# Designing a minibinder for [ribosomal protein bS18]-alanine N-acetyltransferase

The target is bacterial [ribosomal protein bS18]-alanine N-acetyltransferase.

Target sequence: MAEFRRMRIDDVHAAAELEAEAFGKEAWKEKDFIETLGLDYALYVVAFENEQLAGICGLRNLCGDADITNVAVSNCHRRKGIARAMLKFLMEESETLGVQQFTLEVRAGNTPAIKLYEGLGFVTEGVRKNFYTDPVEDALIMWNRDWRINA

Starting binder sequence: QLFFSFNSDEYRLKEAKKRLKRVFKKISKNSKDKSELEEAAKEFLKRYLDYFAKKFGISEEEILLIFENLLAEMQ

Modelled complex:
């Protein structure tokens, strides 16, 4: 029974707390969300379950190819399909920005996330060696090039 | 959030060039002539220069050079 909507300025504090839980020292702070919400080429969404923030994700539209970023679901809301539904909502909402294709980077060892993205139609097309730090890890470069065809 | 970790200058620049070339091709496809392309490229840079520099861990000057070279190749 999750609800999805676009992120608003009054969600930023809760979003930053969820980011800290998910990403630690690499987490966005409130300032980063505030600045990003002001960009007309960025789109961020929130998932709520029982009036609690359960997840966040967003994208930046780069001339029709959008980078998906900040995909996080609260530990106590995992395994409820929230991440999949939230990403679908994000991709649907991005039509208003003219997005045609999506891309993302994911830690090569993050098998649950990779399988989630594959289930949404993403395909691994490359590797960026040693892209991540703490610990150092390769990134898989994944693309969803036919989202509207496969929807 | 973009998680940037860079292992070498050559690798960072190579990946930045690949993505920027793809963007440049999309802008070019929607432009009638070189003048319109240059204006669209300038607008793209105005909006995205900081983001790209941070994403790939390269300087804004390096990104500007990449775009100038791409424009020159279009004649």
């Amino acid at each position: 029974m999750a609800e999805f909507r676009r992120m608003r300025i009054d969600d930023v504090h809760a979003a930053a707390e969820l980011e800290a839980e998910a990403f630690g020292k690499e987490a966005w702070k409130e300032k980063d969300f505030i600045e990003t919400l002001g960009l007309d080429y960025a789109l961020y969404v929130v998932a709520f379950e029982n009036e609690q923030l359960a997840g966040i994700c967003g994208l930046r539209n780069l001339c029709g190819d959008a980078d998906i970023t900040n995909v996080a679901v609260s530990n106590c809301h995992r395994r409820k399909g929230i991440a999949r539904a939230m990403l679908k909502f994000l991709m649907e909402e991005s039509e208003t920005l003219g997005v045609q294709q999506f891309t993302l980077e994911v830690r090569a060892g993050n098998t649950p996330a990779i399988k989630l993205y594959e289930g949404l139609g993403f395909v691994t097309e490359g590797v960026r060696k040693n892209f991540y730090t703490d610990p150092v890890e390769d990134a898989l470069i994944m693309w969803n090039r036919d989202w509207r065809i496969n929807a | 959030q973009l998680f940037f970790s860079f292992n070498s200058d050559e690798y960072r620049l190579k990946e930045a060039k690949k993505r920027l070339k793809r963007v440049f091709k999309k802008i070019s496809k929607n432009s009638k002539d070189k003048s319109e392309l240059e204006e669209a490229a300038k607008e793209f840079l105005k909006r995205y220069l900081d983001y790209f520099a941070k994403k790939f861990g390269i300087s804004e000057e390096e990104i500007l050079l990449i775009f100038e070279n791409l424009l020159a190749e279009m004649q």

All structures and binding effects described here are predicted by computation, not measured.

1. What happens when the starting binder takes arginine in place of Asn30 and histidine in place of Tyr48? Predicted affinity rises sharply, and this mutant becomes the parent, the design on which further mutants are built. Asn30 had no steady contact, whereas Arg30 lies against the target's Cys63 and hydrogen-bonds to its backbone. His48 keeps the tyrosine's packing on target Tyr41 and Leu62 but trades contact with Asn61 for packing and a hydrogen bond with Arg60. The pose also shifts, so neither substitution can be credited alone.

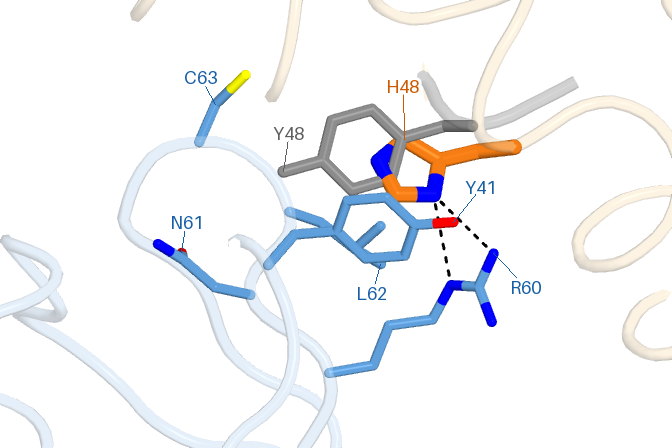
Histidine in place of Tyr48 near target Tyr41, Arg60, Asn61 and Leu62, with the old side chain gray, the new one orange and target residues blue. Each close-up shows one of several predicted models, with close polar atoms joined by dashes; some don't hold up in repeat predictions, and the text doesn't count them.

2. How does the parent respond to asparagine in place of Ser5, arginine in place of Lys26 and isoleucine in place of Phe52? The modelled interaction gets stronger, making this the new parent. Arg26 keeps the lysine's salt bridge to target Asp65, packs on Gly64, and hydrogen-bonds to Gln100 and the Cys63 backbone. Its branched tip offers more hydrogen-bond donors, which may explain the gain. Asn5 only grazes the target, and Ile52 gives up the phenylalanine's contact with target Leu62.

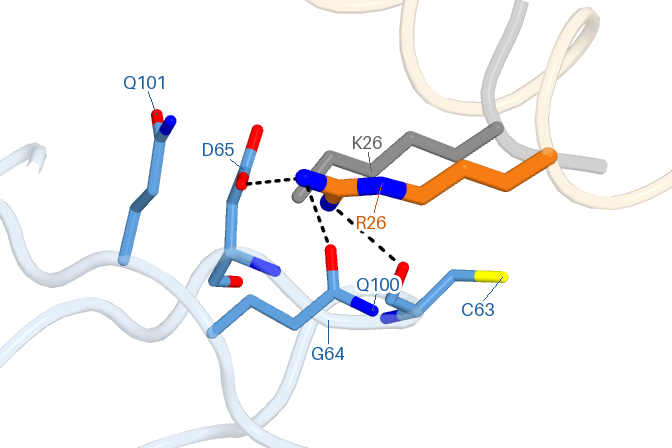
Arginine in place of Lys26, with target Cys63, Gly64, Asp65 and Gln100.

3. What follows from aspartate in place of Phe4 and proline in place of both Tyr11 and Lys55? The mutant scores far below the parent. Phe4 and Tyr11 touched the target only lightly, but Lys55 formed salt bridges with its Asp67 and Glu105. Proline has no charge to offer that acidic pair, and prolines may also distort both helices.

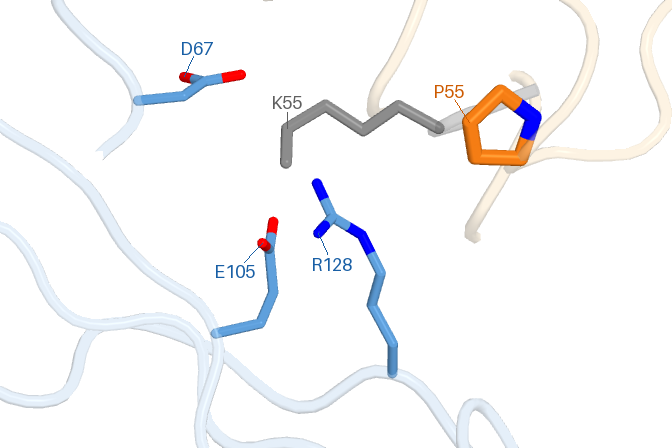
Proline in place of Lys55, with target Asp67, Glu105 and Arg128.

4. What is the effect of asparagine in place of Arg12, leucine in place of Glu15 and lysine in place of Arg47? The combination is predicted to boost binding and is carried forward as the parent. Asn12 hydrogen-bonds to target Arg128, where Arg12 had no steady partner. Leu15 exchanges a salt bridge with Arg128 for packing on that residue and Ile141, suggesting that a nonpolar side chain suits this spot. Lys47 preserves the arginine's contacts with target Asp40, Tyr41 and Arg60. The binder's Tyr11 also gains a hydrogen bond to the backbone of target Val127.

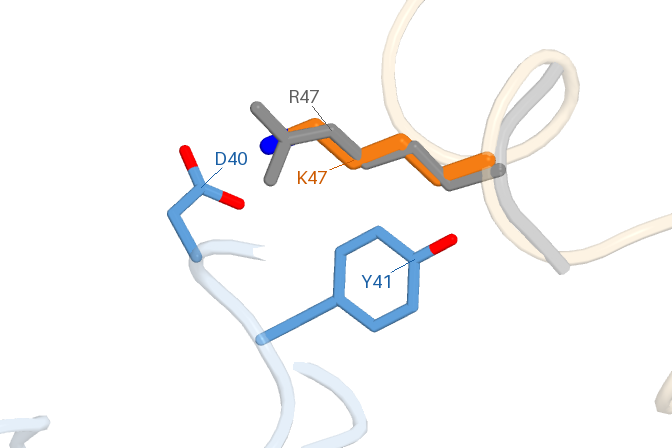
Lysine in place of Arg47, with target Asp40 and Tyr41.

5. How does a mutant fare with asparagine in place of Asp33, valine in place of Ala41 and arginine in place of Leu64? Predicted affinity is essentially unchanged, and the parent stays. None of these binder positions has a steady target contact before or after, which probably explains the tolerance.

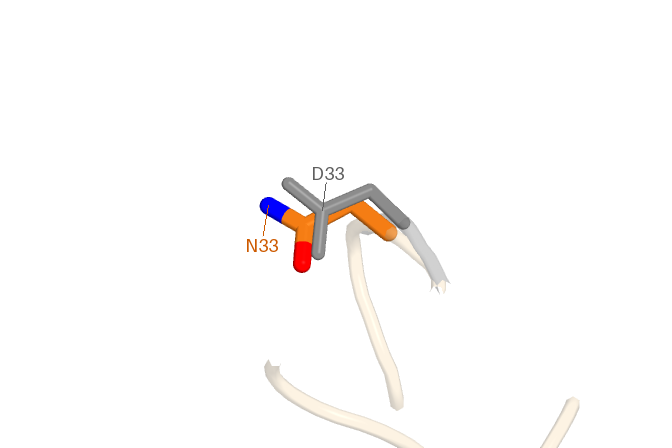
Asparagine in place of Asp33, with no target residue close enough to draw.

6. What comes of tryptophan in place of Lys47, alanine in place of His48 and histidine in place of Lys55? Predicted affinity falls steeply, and the mutant cannot be placed reliably on the target. In the parent, Lys47 pairs with target Asp40, His48 rests on Tyr41, Arg60 and Leu62, and Lys55 bridges Asp67 and Glu105. Losing two positive charges and a packing ring together plausibly unseats the second helix.

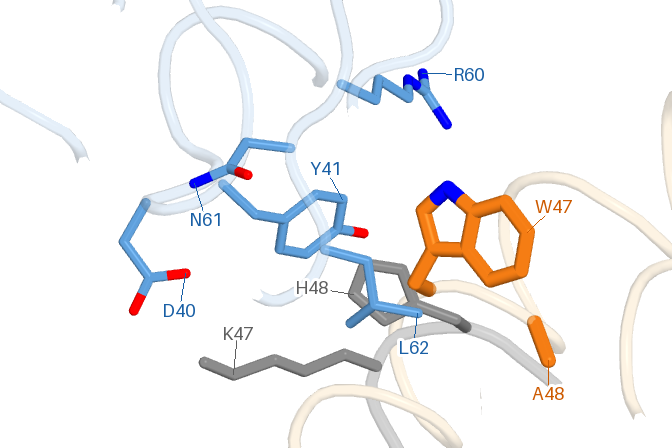
Tryptophan in place of Lys47 and alanine in place of His48, with target Asp40, Tyr41, Arg60 and Leu62.

7. What happens with methionine in place of Leu15, valine in place of Arg26 and leucine in place of Tyr51? The modelled interaction gets much weaker. Met15 loses the leucine's packing on target Arg128 and Ile141. Val26 still touches target Cys63 but forfeits the Asp65 salt bridge and all of the arginine's hydrogen bonds. Leu51 packs on target Arg60 and Leu62, yet lacks the hydroxyl that bonded to Asp67. Packing alone seems a poor replacement for these polar contacts.

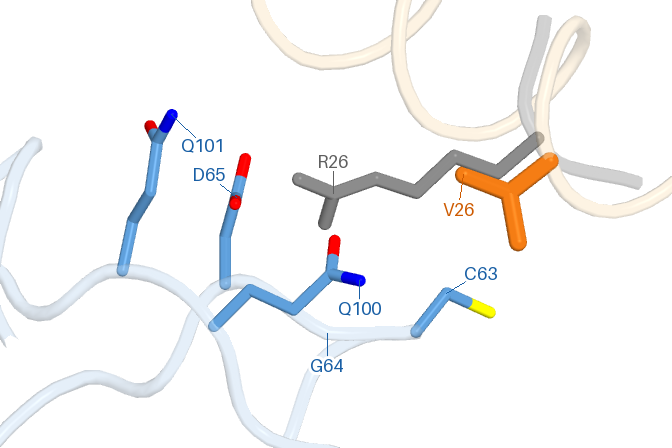
Valine in place of Arg26, with target Cys63, Gly64, Asp65 and Gln100.

8. Where does the design stand with tyrosine in place of both Asn5 and Ile27, and valine in place of Phe44? It scores below the parent. Position 5 has no steady contact either way, and Tyr27 packs on target Cys63, which Ile27 only brushed. Phe44 covered both Leu62 and Cys63 of the target, while the smaller valine reaches only Cys63. That lost coverage may contribute, as may the loss of the bond from binder Tyr11 to target Val127.

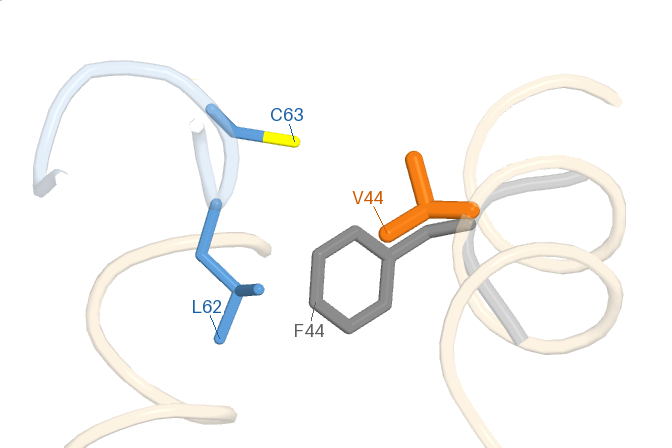
Valine in place of Phe44, with target Leu62 and Cys63.

9. What results from leucine in place of Tyr11, serine in place of Arg26 and glutamate in place of His48? Together they are predicted to diminish binding greatly. Leu11 loses the hydrogen bond to target Val127. Ser26 still bonds to the target's Cys63 backbone but no longer reaches Gly64, Asp65 or Gln100. Glu48 gains a salt bridge with target Arg60 and a hydrogen bond to Tyr41, but these apparently cannot offset the losses.

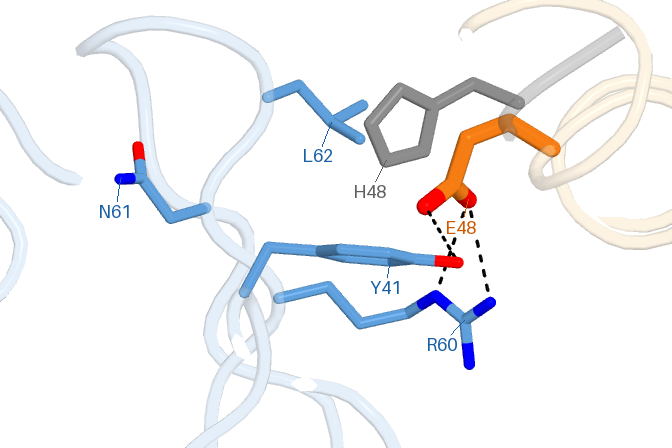
Glutamate in place of His48, with target Tyr41, Arg60 and Leu62.

10. How does the parent take serine in place of Arg22, leucine in place of Ile27 and serine in place of Leu65? The mutant scores about level with it and is not kept. Arg22 formed a salt bridge with target Asp65 and a hydrogen bond with Gln101, but sat near the like-charged Arg145. Ser22 hydrogen-bonds to Asp65 and avoids that repulsion, so the effects may cancel. Leu27 packs on target Cys63, and binder position 65 stays out of contact.

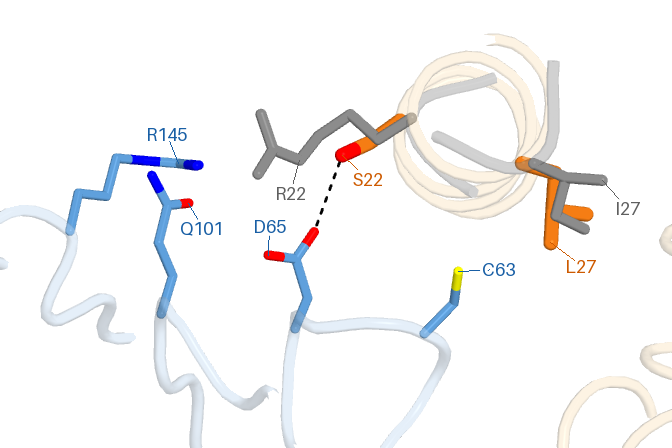
Serine in place of Arg22 and leucine in place of Ile27, with target Cys63, Asp65, Gln101 and Arg145.

11. What is the effect of proline in place of Asn12, valine in place of Leu15 and glycine in place of Arg19? Predicted affinity falls. None of the new residues holds a steady contact. Gone are the Asn12 hydrogen bond to target Arg128, the Leu15 packing on Arg128 and Ile141, and the Arg19 links to Asp67, Trp143 and the Asp65 backbone. Proline and glycine may also destabilize the first helix.

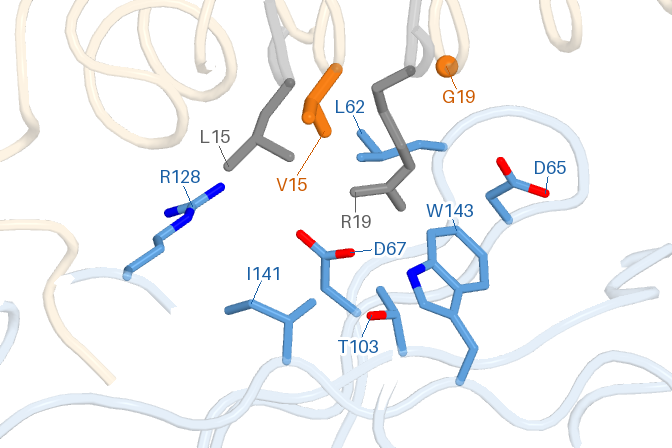
Glycine in place of Arg19 and valine in place of Leu15, with target Asp65, Asp67, Arg128, Ile141 and Trp143.

12. What follows from alanine in place of Phe44, histidine in place of Lys55 and lysine in place of Phe56? The mutant scores far below the parent and has no dependable bound arrangement. Alanine is probably too small to cover target Leu62 and Cys63, and the shorter, mostly neutral histidine is a poor match for Asp67 and Glu105. A lysine at position 56, where phenylalanine only skimmed target Arg128, evidently does not compensate.

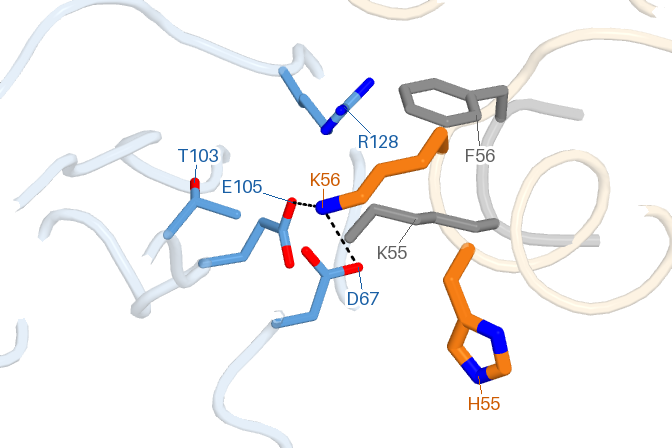
Histidine in place of Lys55 and lysine in place of Phe56, with target Asp67, Glu105 and Arg128.

13. How does a mutant fare with methionine in place of both Tyr51 and Lys55? The modelled interaction gets far weaker, leaving the binder's position uncertain. Both original residues engage target Asp67, tyrosine by a hydrogen bond and lysine by a salt bridge. Methionine has roughly lysine's length but neither its charge nor tyrosine's hydroxyl, suggesting that this patch needs polar partners.

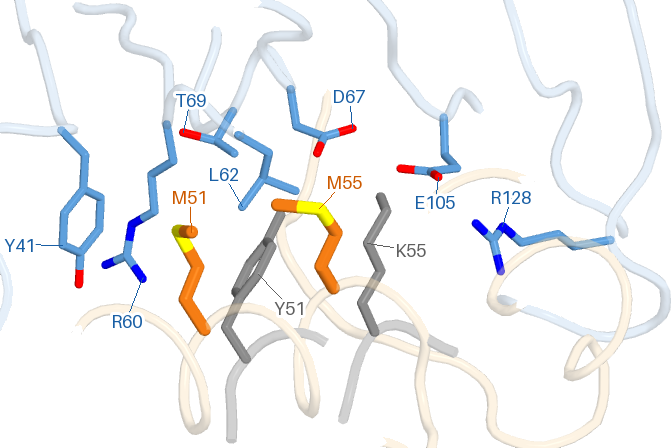
Methionine in place of Tyr51 and Lys55, with target Arg60, Leu62, Asp67 and Glu105.

14. What comes of methionine in place of Arg19, tyrosine in place of Lys47 and alanine in place of Lys55? These substitutions are predicted to diminish binding severely, and no trustworthy complex emerges. They remove the positive charges that paired with target Asp40, Asp67 and Glu105, a likely cause of the drop.

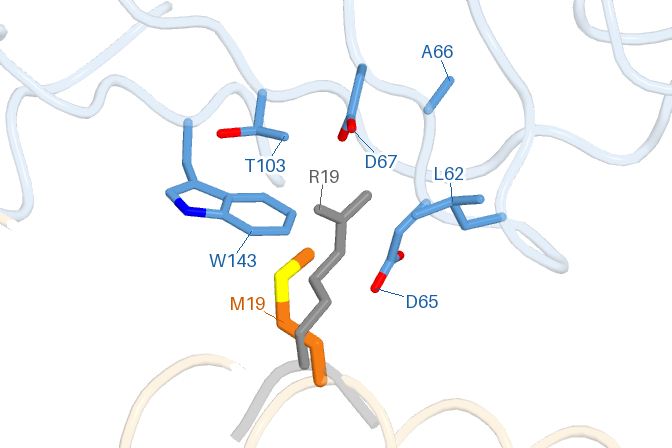
Methionine in place of Arg19, with the mutant laid onto the parent's pose near target Asp65, Asp67 and Trp143.

15. What happens with alanine in place of Val23 and glycine in place of Lys32? Predicted affinity holds about steady, and the parent is retained. Val23 packed on target Cys63, while alanine only brushes it and Leu62, so this contact appears dispensable. Binder position 32 lies in a loop with no steady target contact.

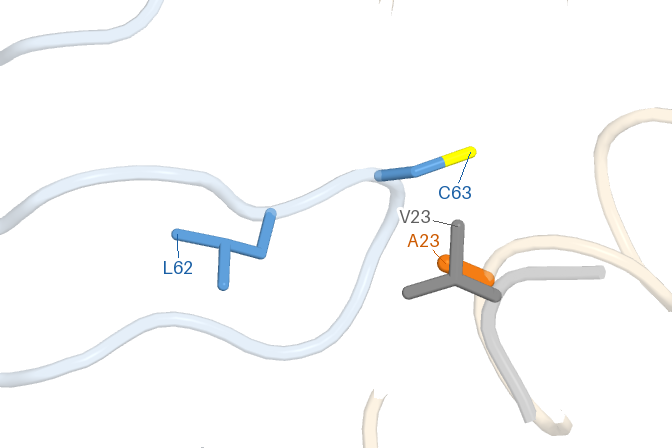
Alanine in place of Val23, with target Leu62 and Cys63.

16. What results from glutamate in place of both Ser35 and Lys46? The modelled interaction stays much the same, as does the parent. Neither position engages the target before or after, so the added negative charge probably matters little there.

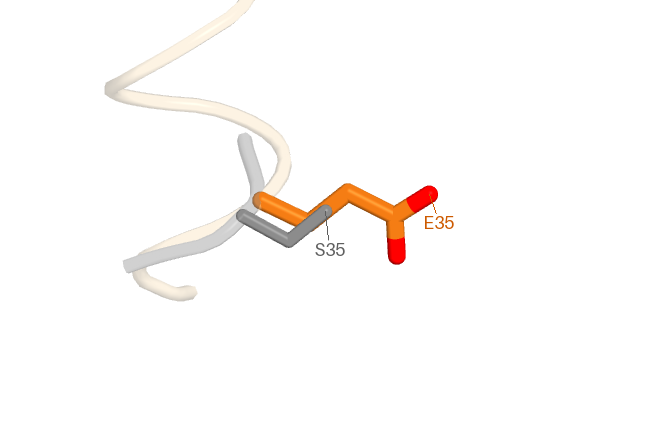
Glutamate in place of Ser35, with no target residue near enough to draw.

The best design is mutant 4, which also carries the substitutions of mutants 1 and 2. It scores far above the starting binder, and its interface is predicted with confidence.

Final binder sequence: QLFFNFNSDEYNLKLAKKRLKRVFKRISKRSKDKSELEEAAKEFLKKHLDYIAKKFGISEEEILLIFENLLAEMQ

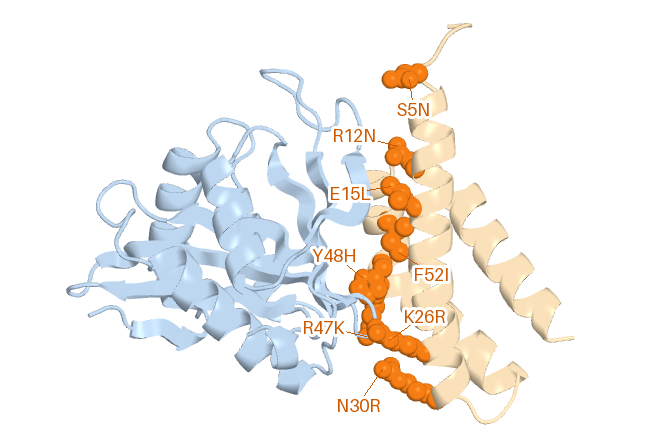
The final complex, with the target pale blue, the binder pale orange and side chains that differ from the start as orange spheres.

The predictions favor a binder whose first two helices meet the target's acidic residues with long, positive side chains: Arg26 at Asp65, Arg19 at Asp67, Lys47 at Asp40, and Lys55 at Asp67 and Glu105. Every mutant lacking Lys55 scores far below its parent, although that residue is never changed alone.

They also favor rings on the binder's second helix, with Phe44, His48 and Tyr51 covering target Leu62 and its neighbors, and the latter two hydrogen-bonding to Arg60 and Asp67, respectively. On the first helix, the preferred residues are leucine at 15 against target Arg128 and Ile141, asparagine at 12 for Arg128, and tyrosine at 11 for the Val127 backbone. Arg30 arrives with a large predicted gain but holds no steady contact in the final model.

Since the substitutions come in groups, each individual role is an inference. The predictions argue against neutralizing those four positive side chains, shrinking Leu15, Arg26 or Phe44, removing the Tyr51 hydroxyl, or putting proline in the contact helices. Binder positions 22 and 23 appear more forgiving, as do those without target contacts, such as 32, 33, 35, 41, 46, 64 and 65.